# Reading a Nanobody Interface: Substitutions Against an AsnC-Family Regulator

The target is an AsnC family transcriptional regulator from bacteria, and the sequence shown may be one domain of it.

Target sequence: MAISAYALVRISPNKVKTVVQEARKIPGVKVVHPVTGPYDAIIYLEAADMKELGKVILAEIHGLDGVIDTTTCLVVEYD

The binder is a nanobody, numbered sequentially along the chain shown, not by an antibody scheme.

Starting binder sequence: QVQLVESGGGLVQPGGSLRLSCAASGSTFSKIAIGWYRQAPGKQRELVAHIANEHNIYYADSVKGRFTISRDNAKNTVYLQMNSLKPEDTAVYYCNEIEWFLKIGDKYLSEPGDSWGQGTQVTVSS

Folding the sequences together gives this model.
């Protein structure tokens, strides 16, 4: 069962454009928006399961130069 | 494939310090996230800290501010500096690969690698 998530990302001030550009290249990343507020970008991701999602966030997103911290919001469906 | 060996444990008084070492063999060490875990008698193993790189470091609330995890890729070693030790820190400490990790609000979800070393005993008592 596929899952959808939003990663809320804090980024070093001089690195936002670069992180956004590189994040868009990561498999599973569907949309990347730089934003105002307490975070610097919001990334929409799709993954096959929690393990795949956790690997992308740990290795690929945190691997980008300038990423300080991430918090993940899982998309939930209500009946 | 990657073999991880823990060392540096011992007997120490409350308030004391120890530095644990997690030594690895293998050429991909710099690209894997390493976690320190501990298991007290009769309890489940718990994640204490992890490091993927200098900007991706995590601590359990119970050790935050007292423990520091660091990584020396030239020596293929991850360290856990444990300060201000308490009796409740008494446990066998293990290092392992972090296969994946997510922070969802205040919750942490992760899985370690499939195999565990022998660990290193830390005992904090007077």
């Amino acid at each position: 069962m596929a899952i959808s998530a939003y990663a809320l990302v804090r980024i070093s001030p001089n690195k936002v454009k670069t992180v956004v550009q590189e994040a868009r290249k990561i498999p599973g990343v569907k949309v990347v928006h730089p934003v105002t507020g307490p975070y610097d970008a919001i990334i929409y991701l799709e993954a096959a399961d929690m393990k795949e999602l956790g690997k992308v966030i740990l290795a690929e997103i945190h691997g980008l130069d300038g990423v300080i911290d991430t918090t993940t919001c899982l998309v939930v469906e209500y009946d | 494939q990657v073999q991880l060996v823990e060392s540096g444990g011992g007997l120490v008084q409350p308030g004391g310090s120890l530095r644990l070492s997690c030594a690895a063999s293998g050429s991909t060490f710099s690209k894997i996230a390493i976690g320190w875990y501990r298991q007290a008698p009769g309890k489940q193993r718990e994640l204490v800290a992890h490091i993927a790189n200098e900007h991706n470091i995590y601590y359990a609330d119970s050790v935050k501010g007292r423990f520091t995890i660091s990584r020396d890729n030239a020596k293929n070693t991850v360290y856990l500096q444990m300060n201000s030790l308490k009796p409740e820190d008494t446990a066998v400490y293990y290092c392992n690969e972090i296969e994946w990790f997510l922070k969802i609000g205040d919750k942490y979800l992760s899985e370690p690698g499939d195999s565990w070393g022998q660990g290193t005993q830390v005992t904090v008592s007077s």

Every structure here is modelled, and every verdict on binding rests on a computed estimate of the interface, not on a measurement.

The target's site combines a helical face (Met50, Lys51, Leu53, Gly54, Lys55, Ile57, Leu58, with His62 and Gly63 further on) and a neighbouring strand (Ile68 to Thr72, and Leu74). It is largely greasy, with positive charge at Lys51 and Lys55 and negative charge at Asp69. In the starting design, the binder's CDR3 does most of the work. Its Leu102 sits among Met50, Leu53, Gly54, Ile57 and Thr72 of the target, Trp100 lies against Lys51, Gly54 and Lys55, and Glu99 forms a salt bridge with Lys51. CDR1 and CDR2 add Ala33 against Leu58 and Asn56 against His62.

Each variant is compared with the best design so far, and its substitutions are kept only if it is predicted to do better.

## 1. Ile104Gly

Q: Might the Ile104Gly variant, altered in CDR3, be expected to bind the target more poorly?

A: Yes, poorer binding is expected, so Ile104 stays. In the starting design this side chain rests against the target's Leu74. Glycine has no side chain to offer there, which probably costs greasy contact. The model gives no reliable placement for the variant, so its new contacts can't be read.

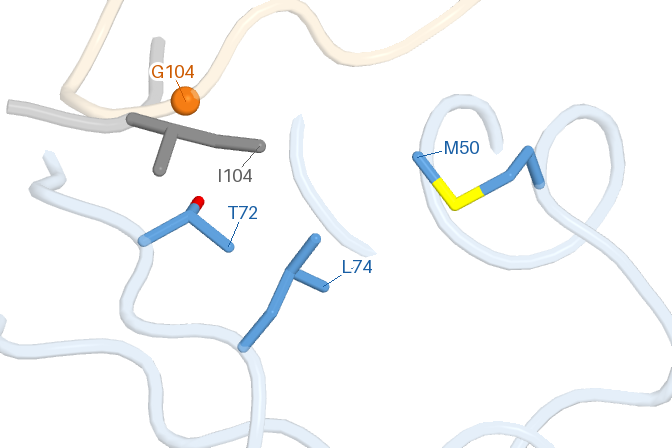
Ile104Gly in close-up, with the old side chain gray, the new one orange, and target residues Met50, Thr72 and Leu74 blue. The close-ups each come from a single predicted structure, whose polar contacts are dashed; some don't hold up in repeat predictions, and the text doesn't count them.

## 2. Phe101Ile + Leu102Asp + Lys103Phe + Gly105Ala

Q: Is binding to the target preserved in this variant, with four CDR3 substitutions?

A: No, it's predicted to be reduced, and none of the four is kept. Before the change, Phe101 touches Leu58, Leu102 fills the greasy patch from Met50 to Ile57, and the backbone of Lys103 hydrogen-bonds with that of Thr72. Gly105 makes only slight contact with Thr71 and Thr72. A charged aspartate in place of Leu102 is a likely problem, but the substitutions come together and the variant has no dependable pose, so the blame can't be divided.

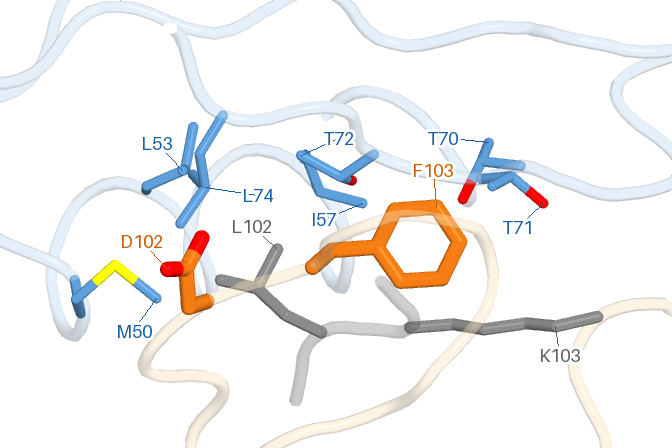
Leu102Asp and Lys103Phe, with the variant laid onto the earlier design's pose, near target residues Met50, Leu53, Ile57, Thr70, Thr71, Thr72 and Leu74.

## 3. Ala52Leu

Q: If Ala52Leu were made in CDR2, would you call the result a stronger or weaker binder?

A: Stronger, by prediction, and Leu52 is carried forward. Ala52 only grazes the target's Leu58, whereas Leu52 packs firmly against it. The larger greasy side chain plausibly covers more of a greasy neighbour.

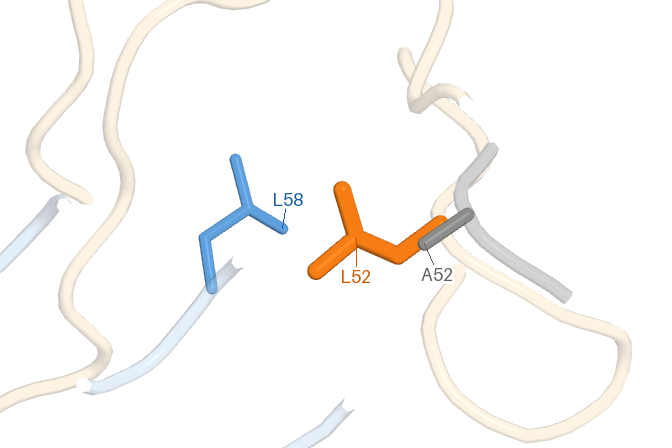
Ala52Leu beside target residue Leu58, with the old binder laid onto the new pose.

## 4. Leu52Gly + Asn53Ala + Phe101Gln

Q: Will the target be bound less tightly after these substitutions, two in CDR2 and one in CDR3?

A: Yes, far less tightly, according to the prediction; the best design so far is unchanged. Gly52 loses the packing on Leu58, and Ala53 loses Asn53's light touches on His62 and Ile68. The binder's unaltered His55 also comes away from Ile68. Gln101 still rests on Leu58, so that contact survives. Losing the side chain at 52 probably matters, though its share can't be separated from the others.

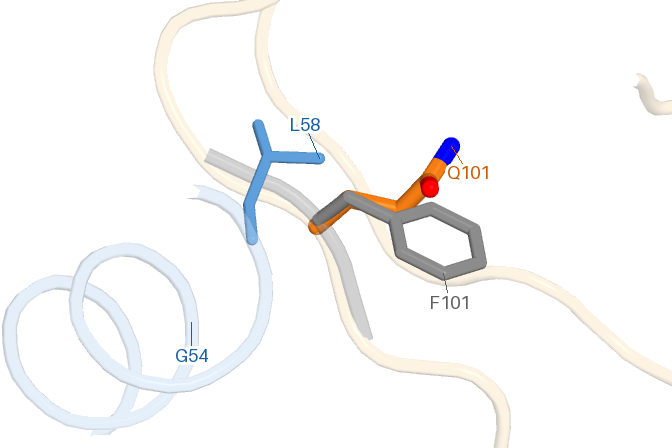
Phe101Gln in close-up, with target residues Gly54 and Leu58.

## 5. Thr28Asp + Ile98Leu + Phe101Trp + Leu102Ile

Q: Would this set, one substitution in CDR1 and three in CDR3, hurt how this binder sticks to the target?

A: No, it should help, actually: binding is predicted to improve, and all four substitutions are carried forward. Trp101 reaches Ile57, Leu58 and His62, and its backbone hydrogen-bonds with that of Gly54. Ile102 keeps Met50, Leu53, Ile57 and Thr72 but gives up Gly54. Position 28 makes no steady contact before or after, and position 98 only grazes Leu58 throughout. Elsewhere, Trp100 and Ile104 both gain packing on Met50. The broad aromatic ring at 101 may help, but the set doesn't isolate it.

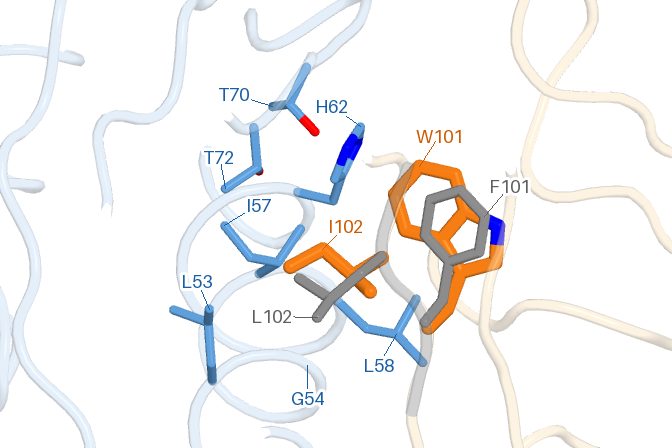
Leu102Ile and Phe101Trp among target residues Leu53, Gly54, Ile57, Leu58, His62, Thr70 and Thr72.

## 6. Asn53Glu

Q: May I ask you to tell me whether the Asn53Glu variant, altered in CDR2, binds the target less or more avidly than the best design so far?

A: Far less avidly, the model predicts, so Asn53 stays. Its side chain hydrogen-bonds to the backbone of the target's Ile68, while Glu53 finds no steady contact. The whole pose shifts: Ala33 and Leu52 lose Leu58, and Leu52 also loses His62. New contacts from Ile102 to Gly54 and Leu58, and from Gly105's backbone to Thr71, don't make up for this. Glutamate's extra size and negative charge may simply not suit this spot.

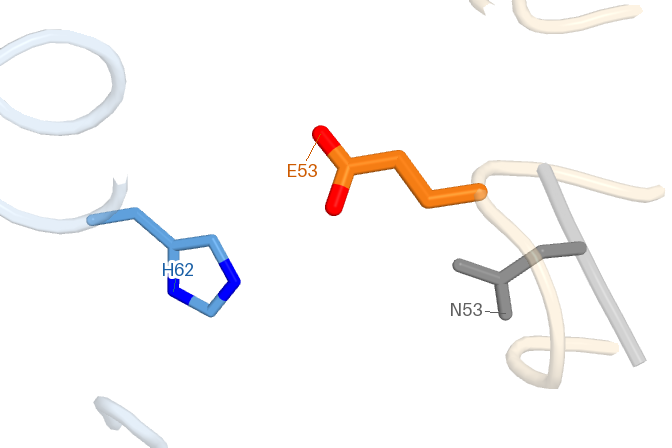
Asn53Glu near target residue His62, with the old binder laid onto the new pose.

## 7. Asn56Ser + Trp100Asn + Ile104His

Q: Might this variant, with one CDR2 and two CDR3 substitutions, be expected to bind the target more poorly?

A: Yes, much poorer binding is expected, and nothing is kept. The three original residues all work at the interface: Asn56 hydrogen-bonds to Asp69, Trp100 covers Met50, Lys51, Gly54 and Lys55, and Ile104 packs on Met50 and Leu74. Asparagine is far smaller than tryptophan and likely covers less, but without a trustworthy pose the three effects stay tangled.

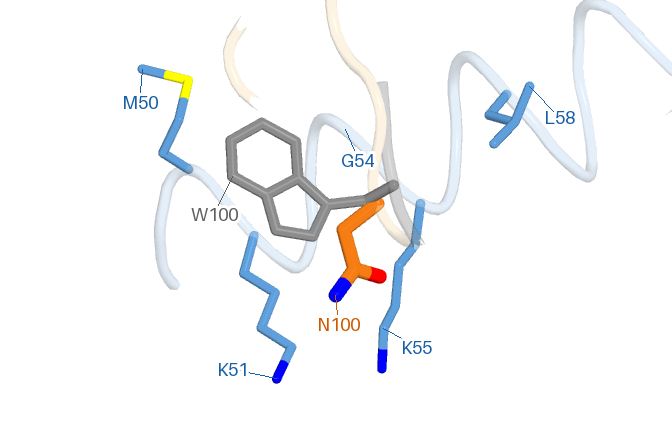
Trp100Asn, with the variant laid onto the earlier design's pose, near target residues Met50, Lys51, Gly54, Lys55 and Leu58.

## 8. Ser110Thr

Q: Is binding to the target preserved in the Ser110Thr variant, altered late in CDR3?

A: No, it's predicted to be greatly reduced, so Ser110 stays. Neither serine nor threonine steadily touches the target here. Even so, Ala33 and Leu52 lose their packing on Leu58, and Leu52 loses His62, the same losses seen with Asn53Glu. The contacts show what is lost, but not why so small a substitution should cause it.

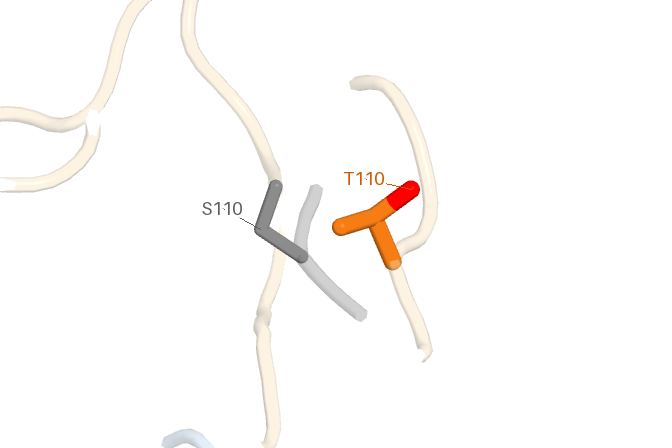
Ser110Thr in close-up, with no target residue close enough to be drawn.

## 9. Leu52Ala + His55Thr + Ile104Gln + Gly105Ile

Q: If these CDR2 and CDR3 substitutions were made, would you call the result a stronger or weaker binder?

A: Much weaker, by prediction, and the best design so far stands. Leu52 has been packing on Leu58 and His62, His55 on Ile68 and Asp69, and Ile104 on Met50 and Leu74, while Gly105 shares a backbone-to-backbone hydrogen bond with Thr72. Polar glutamine probably suits Ile104's greasy surroundings poorly. The variant's pose is too uncertain to show which substitution costs most.

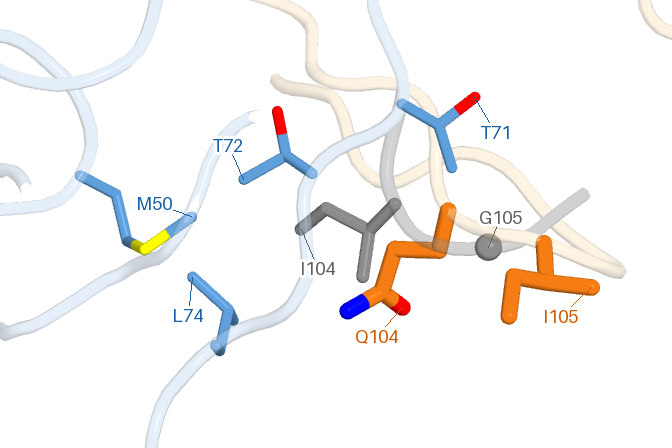
Ile104Gln and Gly105Ile near target residues Met50, Thr71, Thr72 and Leu74.

## 10. Leu52Ile + Asn56Asp + Trp101Leu + Lys103His

Q: Will the target be bound less tightly after these four substitutions in CDR2 and CDR3?

A: Yes, far less tightly, it is predicted, and none is kept. Yet much survives: Ile52 still packs on Leu58 and His62, and Leu101 keeps its backbone bond with Gly54 and its packing on Leu58. His103 keeps the backbone bond with Thr72 and adds a side-chain bond to the backbone of Thr70, but Lys103's salt bridge with Asp69 is gone. Asp56 now sits against Asp69, where two negative charges probably repel. Trp100 and Ile104 also lose Met50. No single substitution can be held responsible.

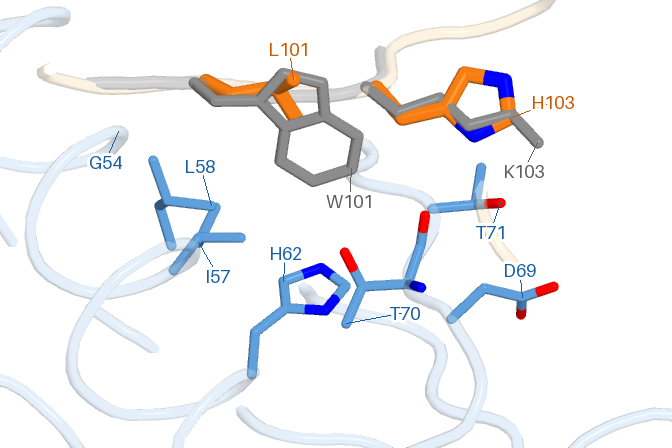
Trp101Leu and Lys103His near target residues Gly54, Ile57, Leu58, His62, Asp69, Thr70 and Thr71.

## 11. Lys31Leu + His55Val + Lys103His

Q: Would this set, one substitution in each CDR, hurt how this binder sticks to the target?

A: Yes, it's predicted to hurt badly, and the original residues stay. Lys31's side chain hydrogen-bonds to the backbone of Gly63, His55 packs on Ile68 and Asp69, and Lys103 pairs with Asp69. Leucine's side chain can't hydrogen-bond, so the link to Gly63 is probably lost. The model can't settle on a pose, leaving the three effects unresolved.

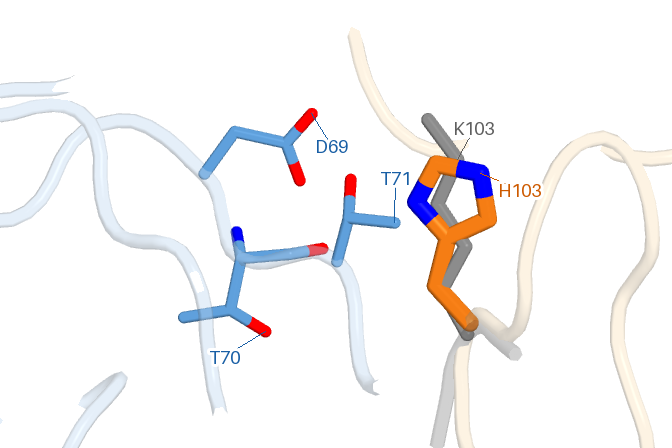
Lys103His near target residues Asp69, Thr70 and Thr71.

## 12. Ala33Leu + Glu99Ser + Lys103Asn

Q: May I ask you to tell me whether this variant, altered in CDR1 and CDR3, binds the target less or more avidly than the best design so far?

A: Far less avidly, by prediction, so all three substitutions are dropped. Ala33 packs on Leu58, Glu99 forms salt bridges with Lys51 and Lys55, and Lys103 forms one with Asp69. Serine and asparagine carry no charge, so those pairings presumably go. How much Ala33Leu adds is unclear, since the new pose is unreliable.

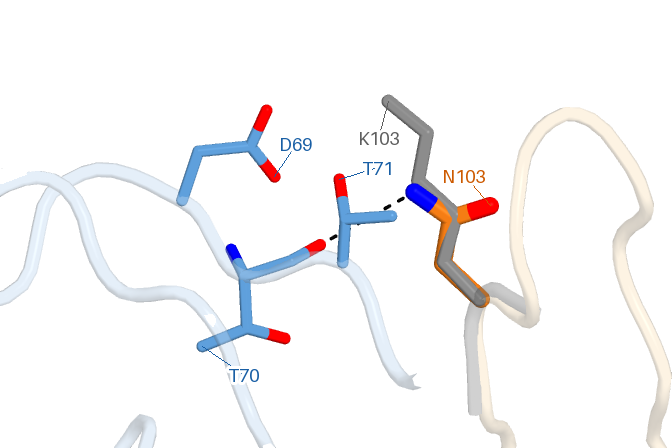
Lys103Asn near target residues Asp69, Thr70 and Thr71.

## 13. Lys103Tyr + Ile104Leu + Leu109Asp

Q: Might this variant, with three CDR3 substitutions, be expected to bind the target more poorly?

A: Yes, much poorer binding is expected, and the best design so far is unchanged. Tyrosine lacks the positive charge that lets Lys103 pair with Asp69, a likely cost. Ile104 packs on Met50 and Leu74, and leucine is a mild replacement, while Leu109 has no steady contact to lose. The variant's pose can't be trusted, so the damage can't be assigned.

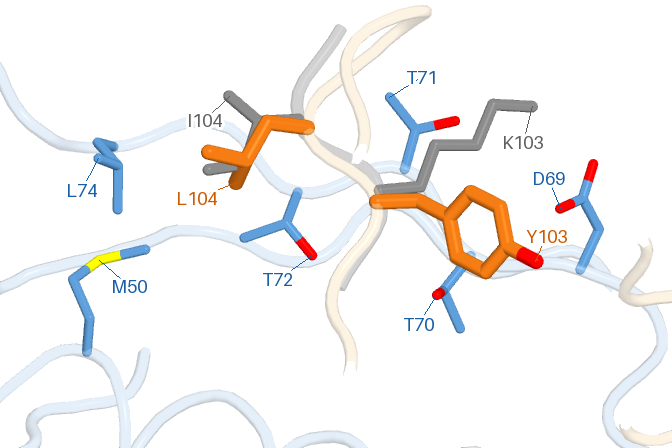
Ile104Leu and Lys103Tyr near target residues Met50, Asp69, Thr70, Thr71, Thr72 and Leu74.

## 14. Lys31Arg + Trp101Leu + Glu111Gly

Q: Is binding to the target preserved in this variant, with one CDR1 and two CDR3 substitutions?

A: Preserved and improved, the model predicts, and all three substitutions are carried forward. Arg31 keeps the side-chain hydrogen bond to Gly63's backbone. Leu101 keeps its backbone bond with Gly54 and its packing on Leu58, but gives up Ile57 and His62. Position 111 has no steady contact either way, and Asn56 loses its bond to Asp69. On contacts alone this looks like a net loss, so they don't explain the gain.

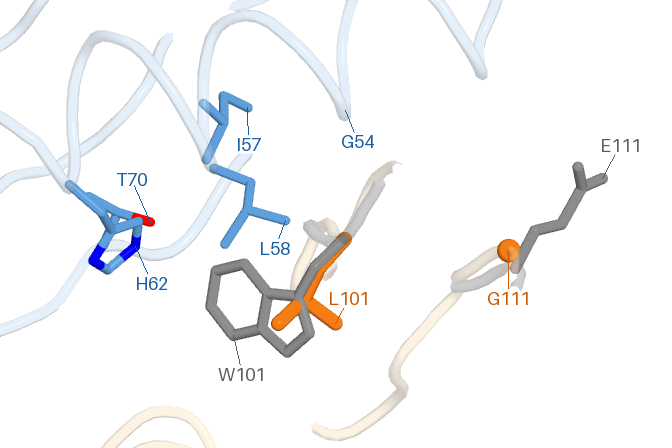
Trp101Leu and Glu111Gly near target residues Gly54, Ile57, Leu58, His62 and Thr70.

## 15. Leu98Ser

Q: If Leu98Ser were made at the start of CDR3, would you call the result a stronger or weaker binder?

A: Much weaker, by prediction, so Leu98 stays. Both side chains only graze Leu58, so the direct contact hardly changes. The losses lie elsewhere: Arg31's bond to Gly63 and Leu109's packing on Met50. Serine is smaller and more polar, and may support the loop less well, though the contacts don't prove it.

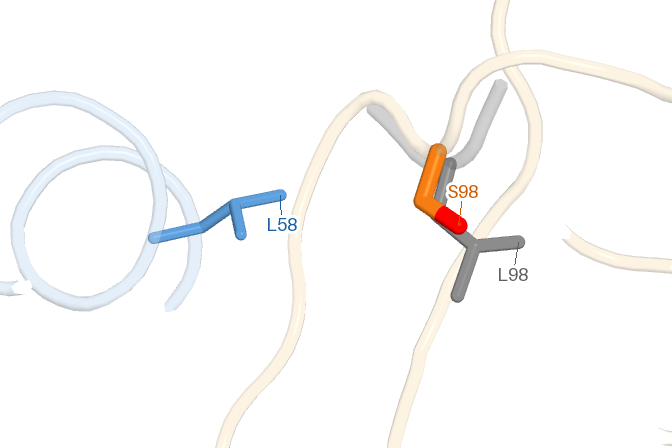
Leu98Ser near target residue Leu58.

## 16. Arg31Lys + Leu52Ala + Leu101Phe + Ile102Leu

Q: Will the target be bound less tightly after these substitutions, spread over all three CDRs?

A: Yes, far less tightly, by prediction, and none is kept. Lys31 makes no steady contact here, and Ala52 only brushes Leu58. Phe101 holds its earlier contacts and adds His62, while Leu102 adds Gly54. Ile104 and Leu109 both lose Met50. Alanine is probably too small to do Leu52's job, but it isn't tested alone.

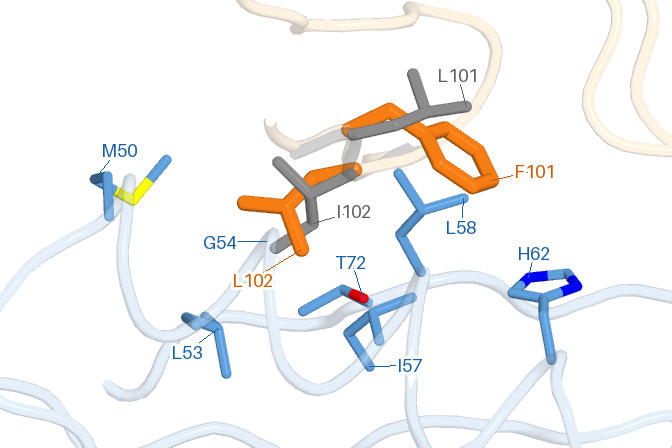
Ile102Leu and Leu101Phe among target residues Met50, Leu53, Gly54, Ile57, Leu58, His62 and Thr72.

## 17. Arg31Tyr + Leu52Asn + Trp100Glu

Q: Would this set, again touching all three CDRs, hurt how this binder sticks to the target?

A: Yes, it's predicted to hurt badly, and the best design so far stands. The residues replaced are Arg31, bonded to Gly63's backbone; Leu52, packed on Leu58 and His62; and Trp100, lying on Lys51, Gly54 and Lys55. Polar asparagine is likely a poor partner for Leu58. With no dependable pose, the three can't be ranked.

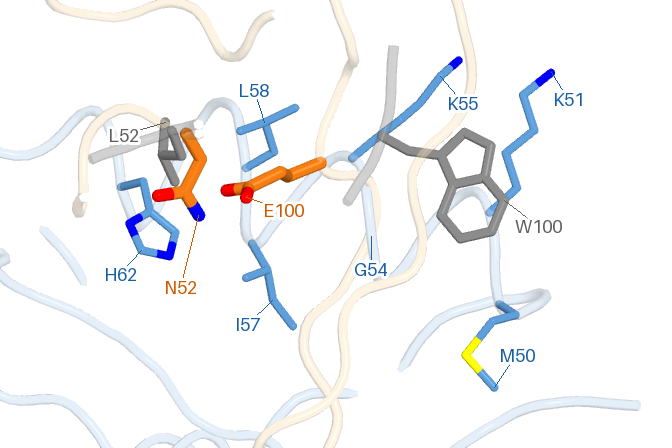
Trp100Glu and Leu52Asn, with the variant laid onto the earlier design's pose, near target residues Met50, Lys51, Gly54, Lys55, Ile57, Leu58 and His62.

## 18. Ile32Arg + Trp100Leu + Ile102Leu + Ile104Asp

Q: May I ask you to tell me whether this variant, altered in CDR1 and CDR3, binds the target less or more avidly than the best design so far?

A: Far less avidly, the model predicts, and nothing is kept. Ile32 has no steady contact, but Trp100, Ile102 and Ile104 all pack on the target. A charged aspartate facing Met50 and Leu74 is probably unfavourable. The pose is again unreliable, so the other substitutions may share the blame.

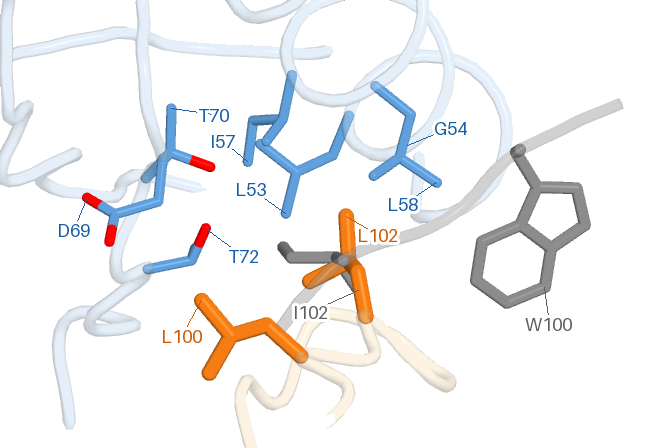
Ile102Leu and Trp100Leu near target residues Leu53, Gly54, Ile57, Leu58, Asp69, Thr70 and Thr72.

## What this target wants from a binder

The best design overall is the one reached with Lys31Arg + Trp101Leu + Glu111Gly, which also carries Ala52Leu, Thr28Asp, Ile98Leu and Leu102Ile. It is predicted to bind far better than the starting design.

Final binder sequence: QVQLVESGGGLVQPGGSLRLSCAASGSDFSRIAIGWYRQAPGKQRELVAHILNEHNIYYADSVKGRFTISRDNAKNTVYLQMNSLKPEDTAVYYCNELEWLIKIGDKYLSGPGDSWGQGTQVTVSS

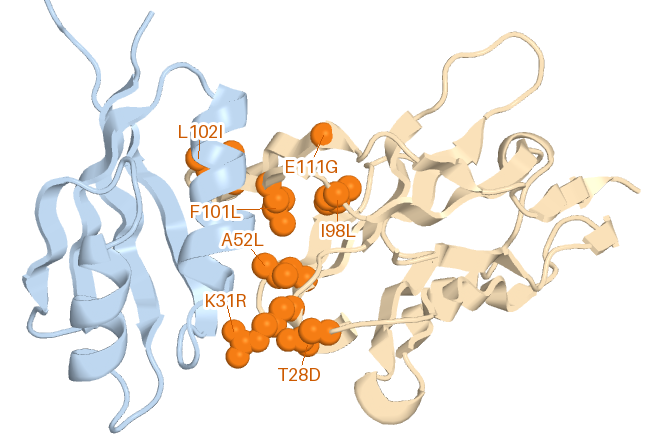
The whole final complex, with the target pale blue, the binder pale orange, and the side chains that differ from the start as orange spheres.

The predictions favor greasy side chains against the target's helical face. At position 52, leucine beats alanine when tested alone, and sets that replace it all fare worse. Position 102 suits leucine or isoleucine in good designs. Position 104 favors isoleucine: glycine alone is worse, and the polar or charged replacements appear only in losing sets. Position 101 is more forgiving, since phenylalanine, tryptophan and leucine each appear in a design that was the best of its time.

Polar and charged residues are favored where they have a partner. Asn53 reaches Ile68's backbone, and glutamate alone is much worse there. Lysine or arginine at 31 can reach Gly63's backbone. Glu99 faces Lys51 and Lys55, and Trp100 lies over the same lysines; replacements for either appear only in losing sets, so their importance is likely but not isolated. The same caution applies to Lys103, whose backbone bond to Thr72 persists in the final design although its salt bridge with Asp69 does not.

The predictions advise against shrinking Leu52, putting charge into the greasy patch, or disturbing Leu98 and Ser110. Those last two barely touch the target or miss it entirely, yet changing either alone is predicted to cost a great deal, so a residue's contacts don't tell its whole story.